Biochemist: How does a small protein cover a surface that mixes greasy side chains, acidic groups and exposed backbone? That is the problem at this site on a HicB family antitoxin, from a Paenibacillaceae toxin-antitoxin system.

The target sequence is MNEPIKDLEYYMNLPYTTSIQKVENDAAPYFFAKIEELPGCHTDGRTQIEALQELEEIKRDYLEIKLEAGVEIPEPNDLPSGKLLLRLPKSLHKQILQDAQKESTSVNQLIVYRLARQTGYEEAVHNAD

The starting minibinder is ESLRSKFERFLQRQLARLKRRNPAAYDEVVPLYRALVESIDDSDIFFYAFFDFFDLIEEAFLR

Predicted structure:
């Protein structure tokens, strides 16, 4: 056996990052706990200990469902998926559609290009042509 | 129990937690959940759509 079997026990033992934050509102405060690398793997509690204990059970349920579904499960140190949902003002959306047509590119490629330019991101593989 | 039923039960548990902690945010999120459930018959699309829905629930907890 040259490769690990990626079953439930494999993921349960990975060094995921747990974060906890106190949430204050007009009602009683509570603690929100999550696994940073696993979107939707979160819970709440009246105390940090309660939230952490519940998070372990939530993590197990989360992983079991994803494993059964056969969908990708992020591991610690994986890069983000690269997928996100944008909500745009209607006028900006129209402008981007027009710009993409003028530049003979997809809306997605145009958005990625403009974000990369503004953030200073540089692809590992350059299109020098 | 079907995979979709397991996933819906998991999401419903997370929505119940949100309702307890932030009822106003729950009221904003639940119609989106119901619309998603009613609009998707394809089981593969259903799972991808619901996994993206987790970010909405998390954000609602933190409001």
């Amino acid at each position: 056996m040259n490769e690990p079997i990626k079953d439930l026990e494999y993921y349960m033992n990975l060094p995921y990052t747990t974060s906890i934050q106190k949430v204050e509102n007009d009602a009683a405060p509570y603690f929100f706990a999550k696994i940073e690398e696993l979107p939707g793997c979160h819970t709440d509690g009246r105390t940090q200990i309660e939230a952490l204990q519940e998070l372990e059970e939530i993590k197990r349920d989360y992983l079991e469902i994803k494993l059964e579904a056969g969908v990708e499960i992020p591991e610690p140190n994986d890069l983000p998926s690269g997928k996100l949902l944008l909500r745009l003002p209607k006028s900006l959306h129209k402008q981007i559609l027009q710009d993409a047509q003028k530049e003979s590119t997809s809306v997605n490629q145009l958005i990625v290009y403009r974000l990369a330019r503004q953030t200073g991101y540089e692809e590992a593989v350059h299109n020098a042509d | 129990e079907s995979l979709r039923s397991k996933f819906e039960r998991f999401l419903q548990r997370q929505l119940a937690r949100l309702k307890r902690r932030n009822p106003a945010a729950y009221d904003e999120v639940v119609p989106l959940y119901r619309a998603l459930v009613e609009s998707i018959d394809d089981s593969d699309i259903f799972f991808y759509a619901f996994f993206d829905f987790f970010d909405l629930i998390e954000e609602a907890f933190l409001r």

Structural biologist: The binder meets it with its first and third helices. Every structure and binding effect we discuss is predicted rather than measured.

Biochemist: Take F10→L with R13→F, in the first helix. F10 lies against the target's I58, D61, Y62 and I65, and R13 forms a salt bridge with that D61.

Structural biologist: The variant scores far below the starting design. Both new side chains touch only target I58. Losing broad packing and a charge pair probably hurts, though this variant cannot apportion the cost.

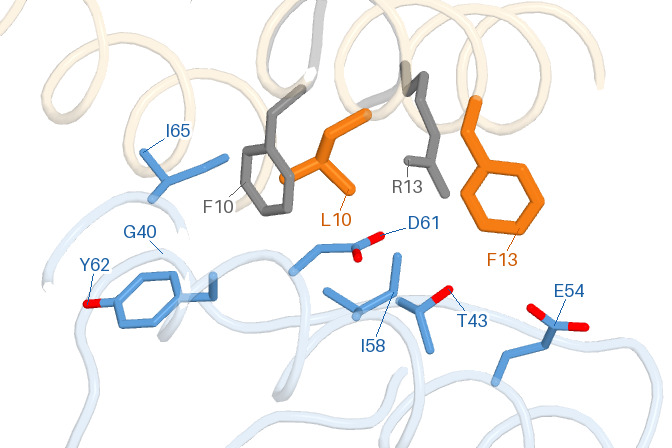
F10→L and R13→F near target I58, D61, Y62 and I65, with old side chains gray, new ones orange and target residues blue. Throughout, dashed lines are the polar contacts of just the one model drawn; a bond that most other predictions lack is treated as absent in the text.

Biochemist: What about R21→K, further along that helix? The arginine rests on target Y30 and pairs with target D44.

Structural biologist: It scores below the start. Lysine keeps both contacts and adds a backbone hydrogen bond to target N25, so the contacts don't explain the drop.

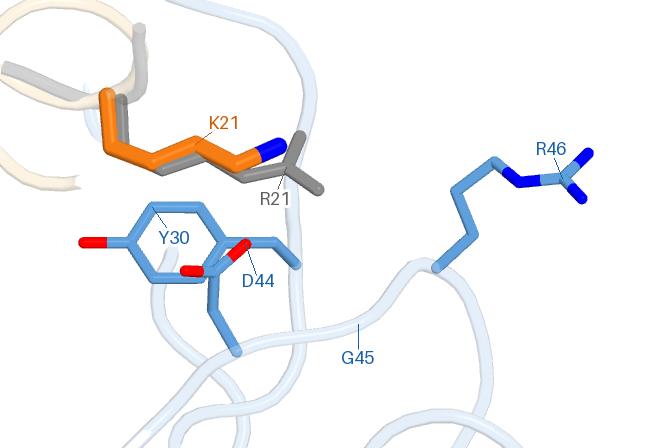
R21→K beside target Y30 and D44.

Biochemist: And R13→D, reversing the charge that pairs with target D61?

Structural biologist: That scores about level with the start, which remains the working design. Aspartate loses the salt bridge and only grazes target I58, suggesting that this pair contributes little.

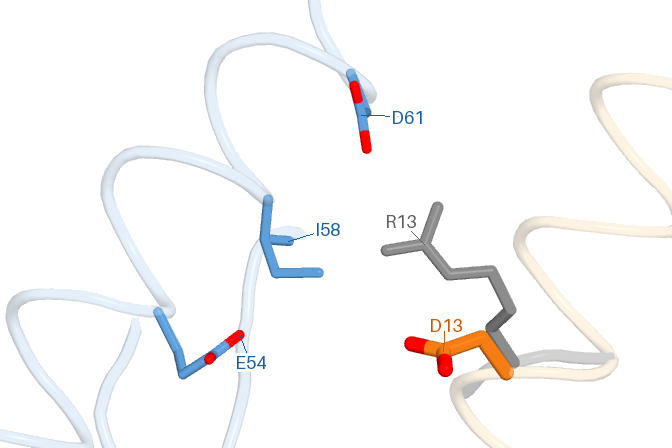
R13→D with target I58 and D61.

Biochemist: Consider Q14→S with R17→T. Q14 hydrogen-bonds to the backbone of target H42, while R17 bonds to target T43 and forms a salt bridge with target E54.

Structural biologist: Together they score below the working design. Serine still bonds to target H42, but threonine gives up both of arginine's partners and rests on target D44. Shorter reach is a plausible cause, although neither substitution is isolated.

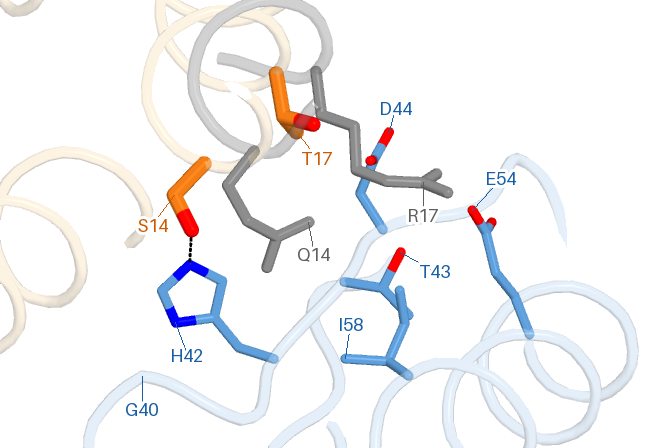
Q14→S and R17→T near target H42, T43, D44 and E54.

Biochemist: Early in the first helix, K6 pairs with target E68. How does K6→F fare?

Structural biologist: It scores below the working design. The ring settles on target I65, and that nonpolar contact apparently fails to repay the lost salt bridge.

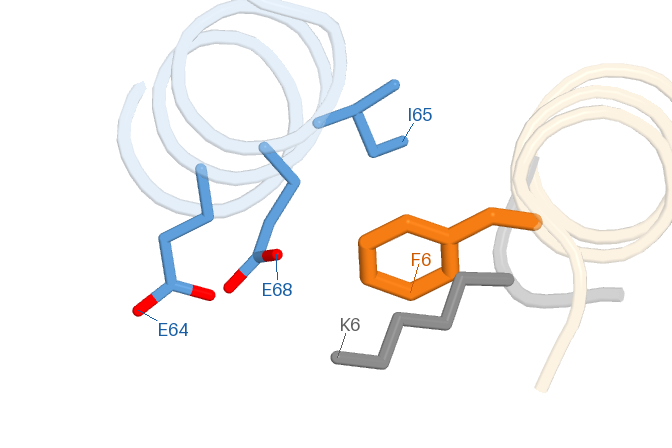
K6→F beside target I65 and E68.

Biochemist: In the third helix, F54 lies over the target's loop residues P39 and G40. What does F54→L do?

Structural biologist: This variant scores above the start and becomes the working design. Leucine retains target G40 and gains a backbone hydrogen bond with target H42. Binder F51 now reaches target Y62, and binder E58 meets target H42. A smaller side chain may let the helix seat more closely.

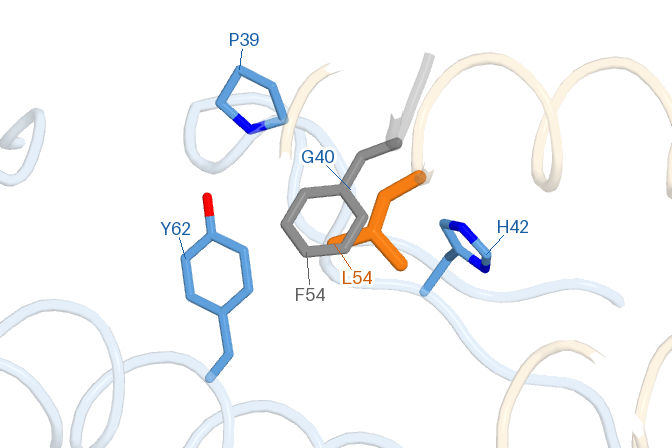
F54→L among target P39, G40, H42 and Y62.

Biochemist: Now D42→P with E58→D. Binder D42 is in a loop with no lasting target contact. E58, in the third helix, touches target F32 and H42 and pairs with target K34.

Structural biologist: The pair scores below the working design. Proline makes no lasting contact either. Aspartate keeps the salt bridge and bonds to target G40 and H42, but leaves F32, and binder L54 loses its backbone hydrogen bond. Either the shorter acid or the stiffer loop could be responsible.

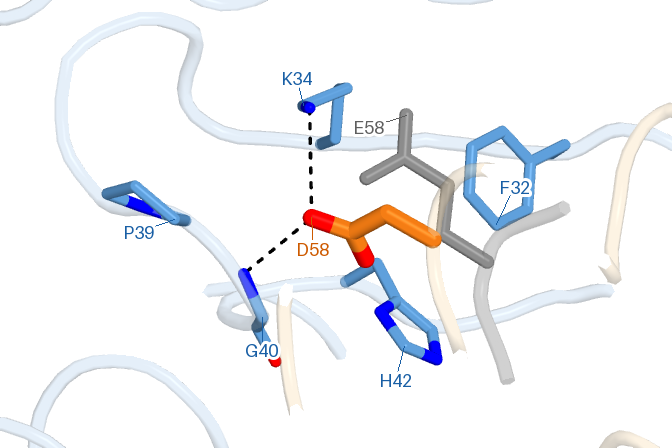
E58→D near target F32, K34, G40 and H42.

Biochemist: What of R20→K with R21→Y? Here R20 just brushes target D44, while R21 pairs with it and leans on target Y30.

Structural biologist: That variant scores below the working design. Lysine skims target R46, and tyrosine covers target Y30, D44 and G45 without a salt bridge. Removing a positive charge beside the acid may be the cost, but the two effects aren't separated.

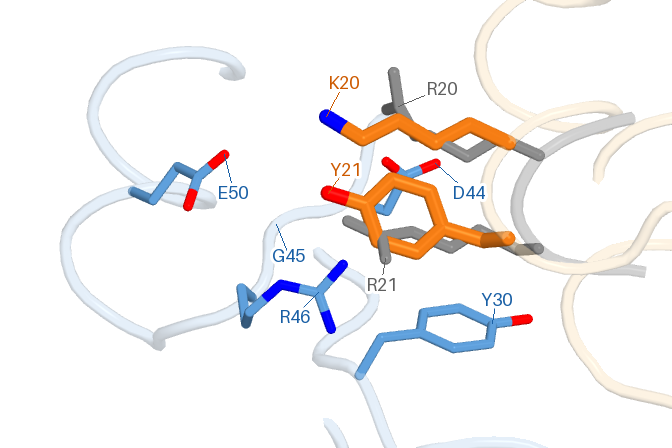
R20→K and R21→Y with target Y30, D44, G45 and R46.

Biochemist: Take F47→L and F61→M, both in the third helix. F47 touches target A69. F61 contacts target Y30, F32, H42 and D44, with a backbone hydrogen bond to Y30.

Structural biologist: The combination scores above the working design, and both substitutions carry forward. Leucine still meets target A69, and methionine keeps everything except H42. Binder L54 trades its backbone hydrogen bond for contact with target Y62, and binder D55 bonds to the backbone of target G40. Less bulk may improve the fit, though neither substitution can take the credit alone.

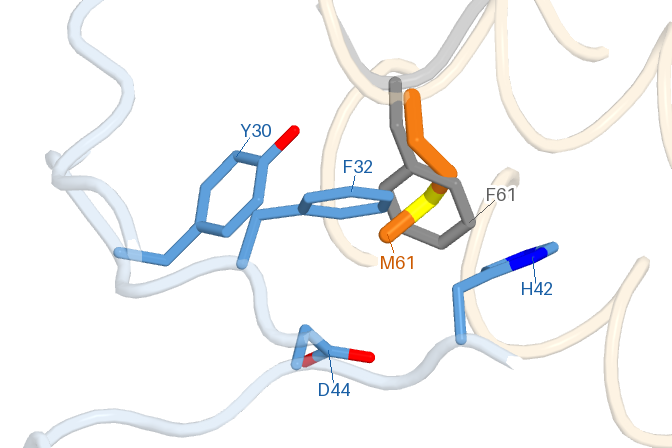
F61→M against target Y30, F32, H42 and D44.

Biochemist: And E58→D by itself? Glutamate now lies along target F32, K34 and H42, pairing with K34 and bonding to the backbone of target G40.

Structural biologist: It scores below the working design. Aspartate preserves both polar links, touches target G40 and bonds to H42, but loses glutamate's packing. Binder F51 and L54 also leave target Y62. The extra methylene seems to matter beyond delivering a charge.

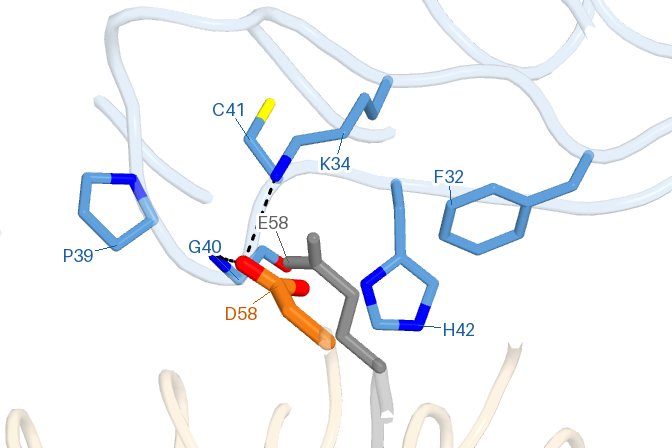
E58→D beside target F32, K34, G40 and H42.

Biochemist: Binder R17 now bridges two target acids, D44 and E54, and bonds to target T43. What happens with R17→Y?

Structural biologist: The variant scores far below the working design. Tyrosine hydrogen-bonds to target T43 and E54 and touches D44, but both salt bridges disappear. Neutral hydrogen bonds appear to be a poor replacement for a cation between two carboxylates.

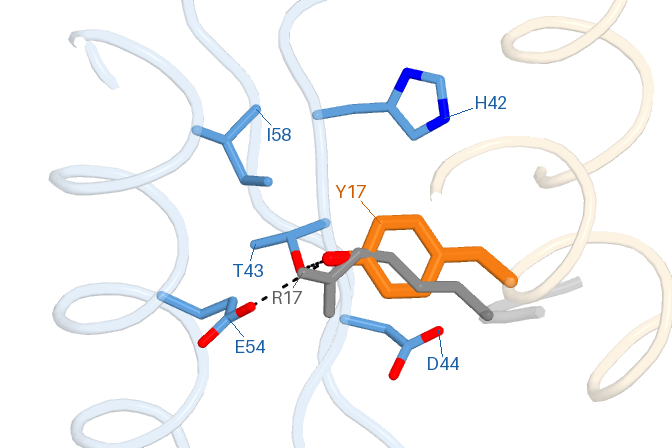
R17→Y among target T43, D44 and E54.

Biochemist: How does R21→K do in this background? Arginine contacts target Y30 and D44, and has a backbone hydrogen bond to target N25.

Structural biologist: It scores roughly even with the working design and isn't adopted. The N25 bond goes, as does binder R20's salt bridge, but lysine still touches target Y30 and pairs with D44. That seems sufficient here.

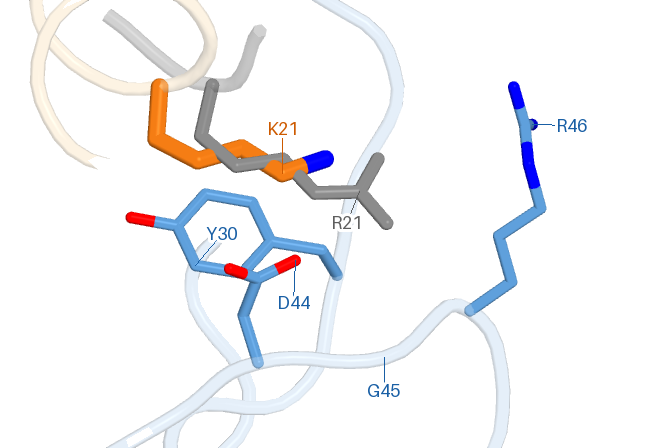
R21→K near target Y30 and D44.

Biochemist: Suppose R17→T comes with R63→Q. R17 engages target T43, D44 and E54, while the binder's terminal R63 has only a glancing contact with target N25.

Structural biologist: This scores below the working design. Threonine scarcely reaches target H42 and D44, and glutamine has no stable partner. I suspect the lost salt bridges at position 17, although the terminal substitution could contribute.

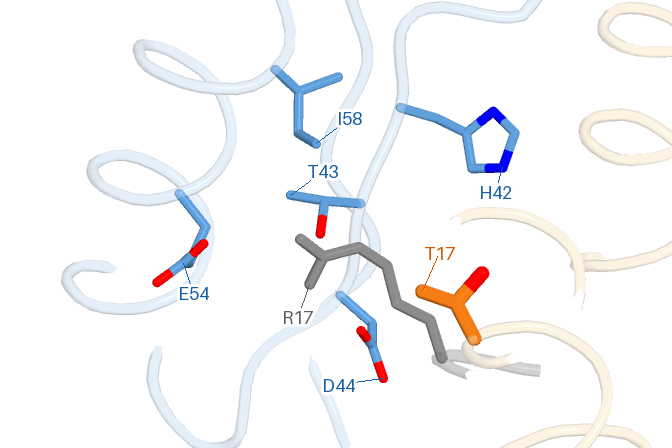
R17→T with target H42, T43, D44 and E54.

Biochemist: Binder L47 sits against target A69. What about L47→V?

Structural biologist: Valine scores above leucine and joins the working design. It keeps the A69 contact, while binder K6 and F51 gain target I65 and binder Y48 gains target V71. Binder D55 loses its hydrogen bond. The shorter side chain may let its neighbours approach the target helix.

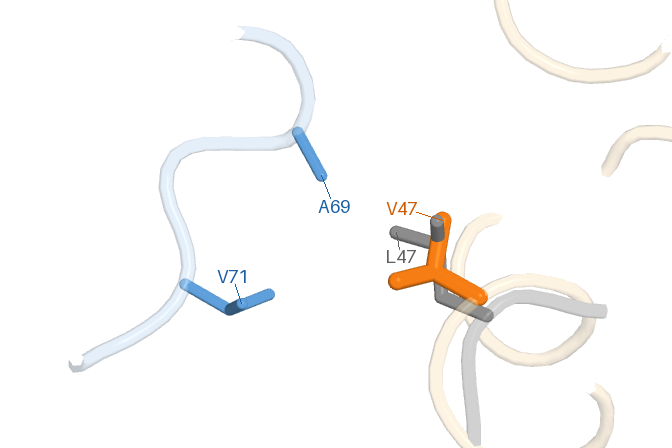
L47→V beside target A69 and V71.

Biochemist: Now combine R21→K and E58→D. R21 contacts target N25, Y30 and D44, and E58 contacts target F32, K34, G40 and H42.

Structural biologist: Together they score far below the working design. Lysine keeps target Y30 and D44. Aspartate touches target P39 and holds the G40 backbone, but loses the K34 salt bridge, and binder M61 loses its hydrogen bond to target Y30. The disruption looks greater around the acid, but that is only an inference.

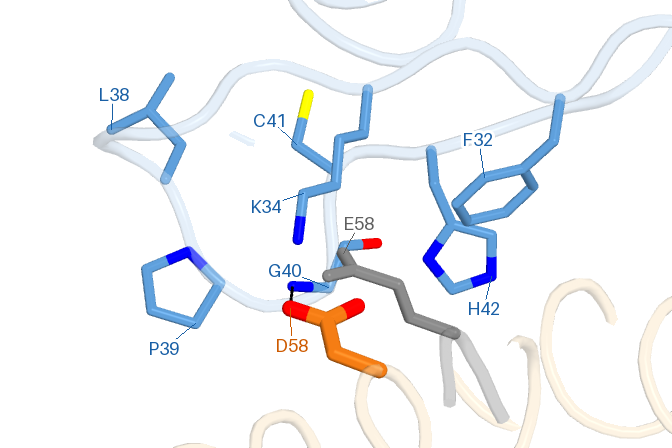
E58→D among target F32, K34, P39, G40 and H42.

Biochemist: What does R21→K do alone, starting from those same contacts with target N25, Y30 and D44?

Structural biologist: It scores about the same as the working design, which stays as it is. Lysine loses N25 but retains the packing and salt bridge, so either cation seems acceptable in this setting.

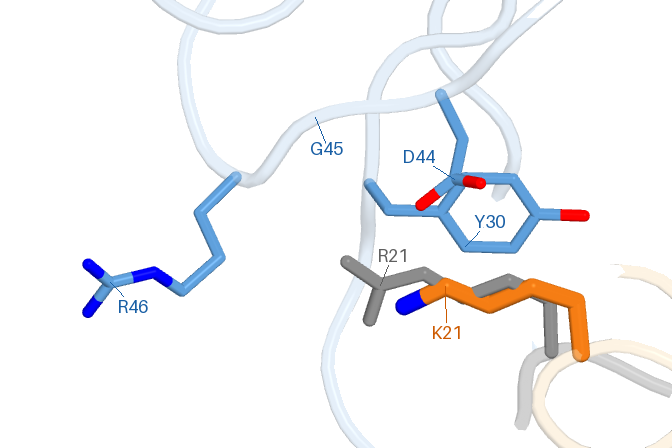
R21→K with target Y30 and D44.

Biochemist: And E58→D alone, where glutamate spans target F32, K34, G40 and H42?

Structural biologist: Aspartate scores far below glutamate, so this substitution suffices for a large drop. It pairs with target K34 and touches G40, but loses F32, H42 and the backbone hydrogen bond. Since the charge pair survives, the likely deficit is reach and packing.

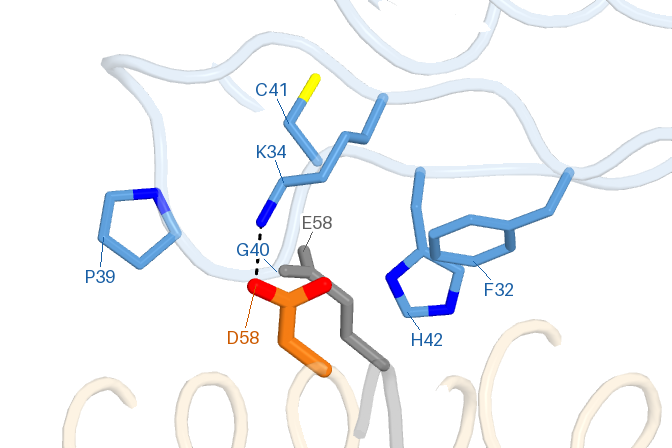
E58→D with target F32, K34, G40 and H42.

Biochemist: What about R13→K, at the salt bridge to target D61?

Structural biologist: It scores on a par with the working design and isn't carried forward. Lysine makes the same bridge. Aspartate is also tolerated here in the starting design, so the position appears permissive.

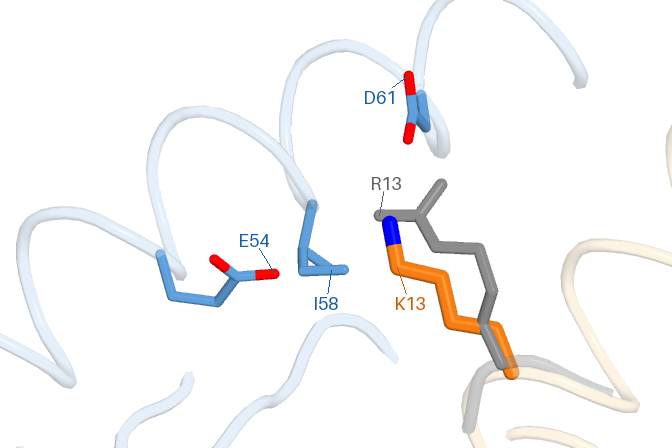
R13→K near target I58 and D61.

Biochemist: Which design comes out best overall?

Structural biologist: The one carrying F47→V, F54→L and F61→M. It scores far above the start, and its interface is predicted with confidence.

Its sequence is ESLRSKFERFLQRQLARLKRRNPAAYDEVVPLYRALVESIDDSDIFVYAFFDFLDLIEEAMLR

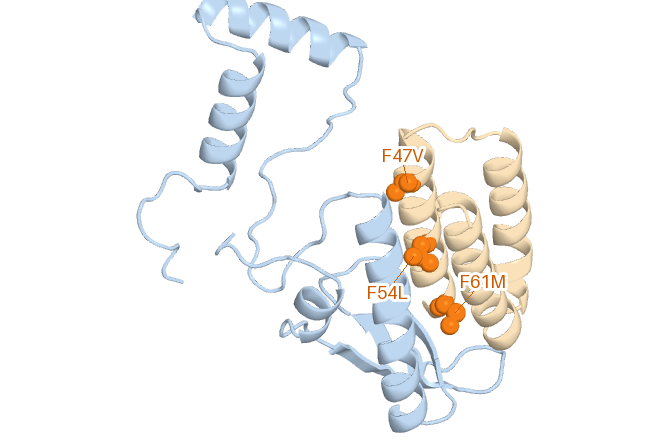
The final complex, with the target pale blue, the binder pale orange and the side chains from F47→V, F54→L and F61→M as orange spheres.

Biochemist: So what does this target want from a binder?

Structural biologist: On the first helix, the predictions favor arginine at 17 between target D44 and E54, a cation at 21 beside target Y30 and D44, and lysine over phenylalanine at 6, facing target E68. They also support keeping F10 on the patch around target I58, Y62 and I65, though that evidence comes from a double substitution. Position 13 accepts either charge.

On the third helix, they favor modest nonpolar side chains: valine at 47 against target A69, leucine at 54 against target G40 and Y62, and methionine at 61 over target Y30 and F32, the last supported only as part of a pair. Position 58 calls for glutamate, long enough to pair with target K34 while lying across F32 and H42. For predicted binding, avoid shortening that acid or removing the charge at 17, and don't assume that a larger hydrophobic side chain fits better.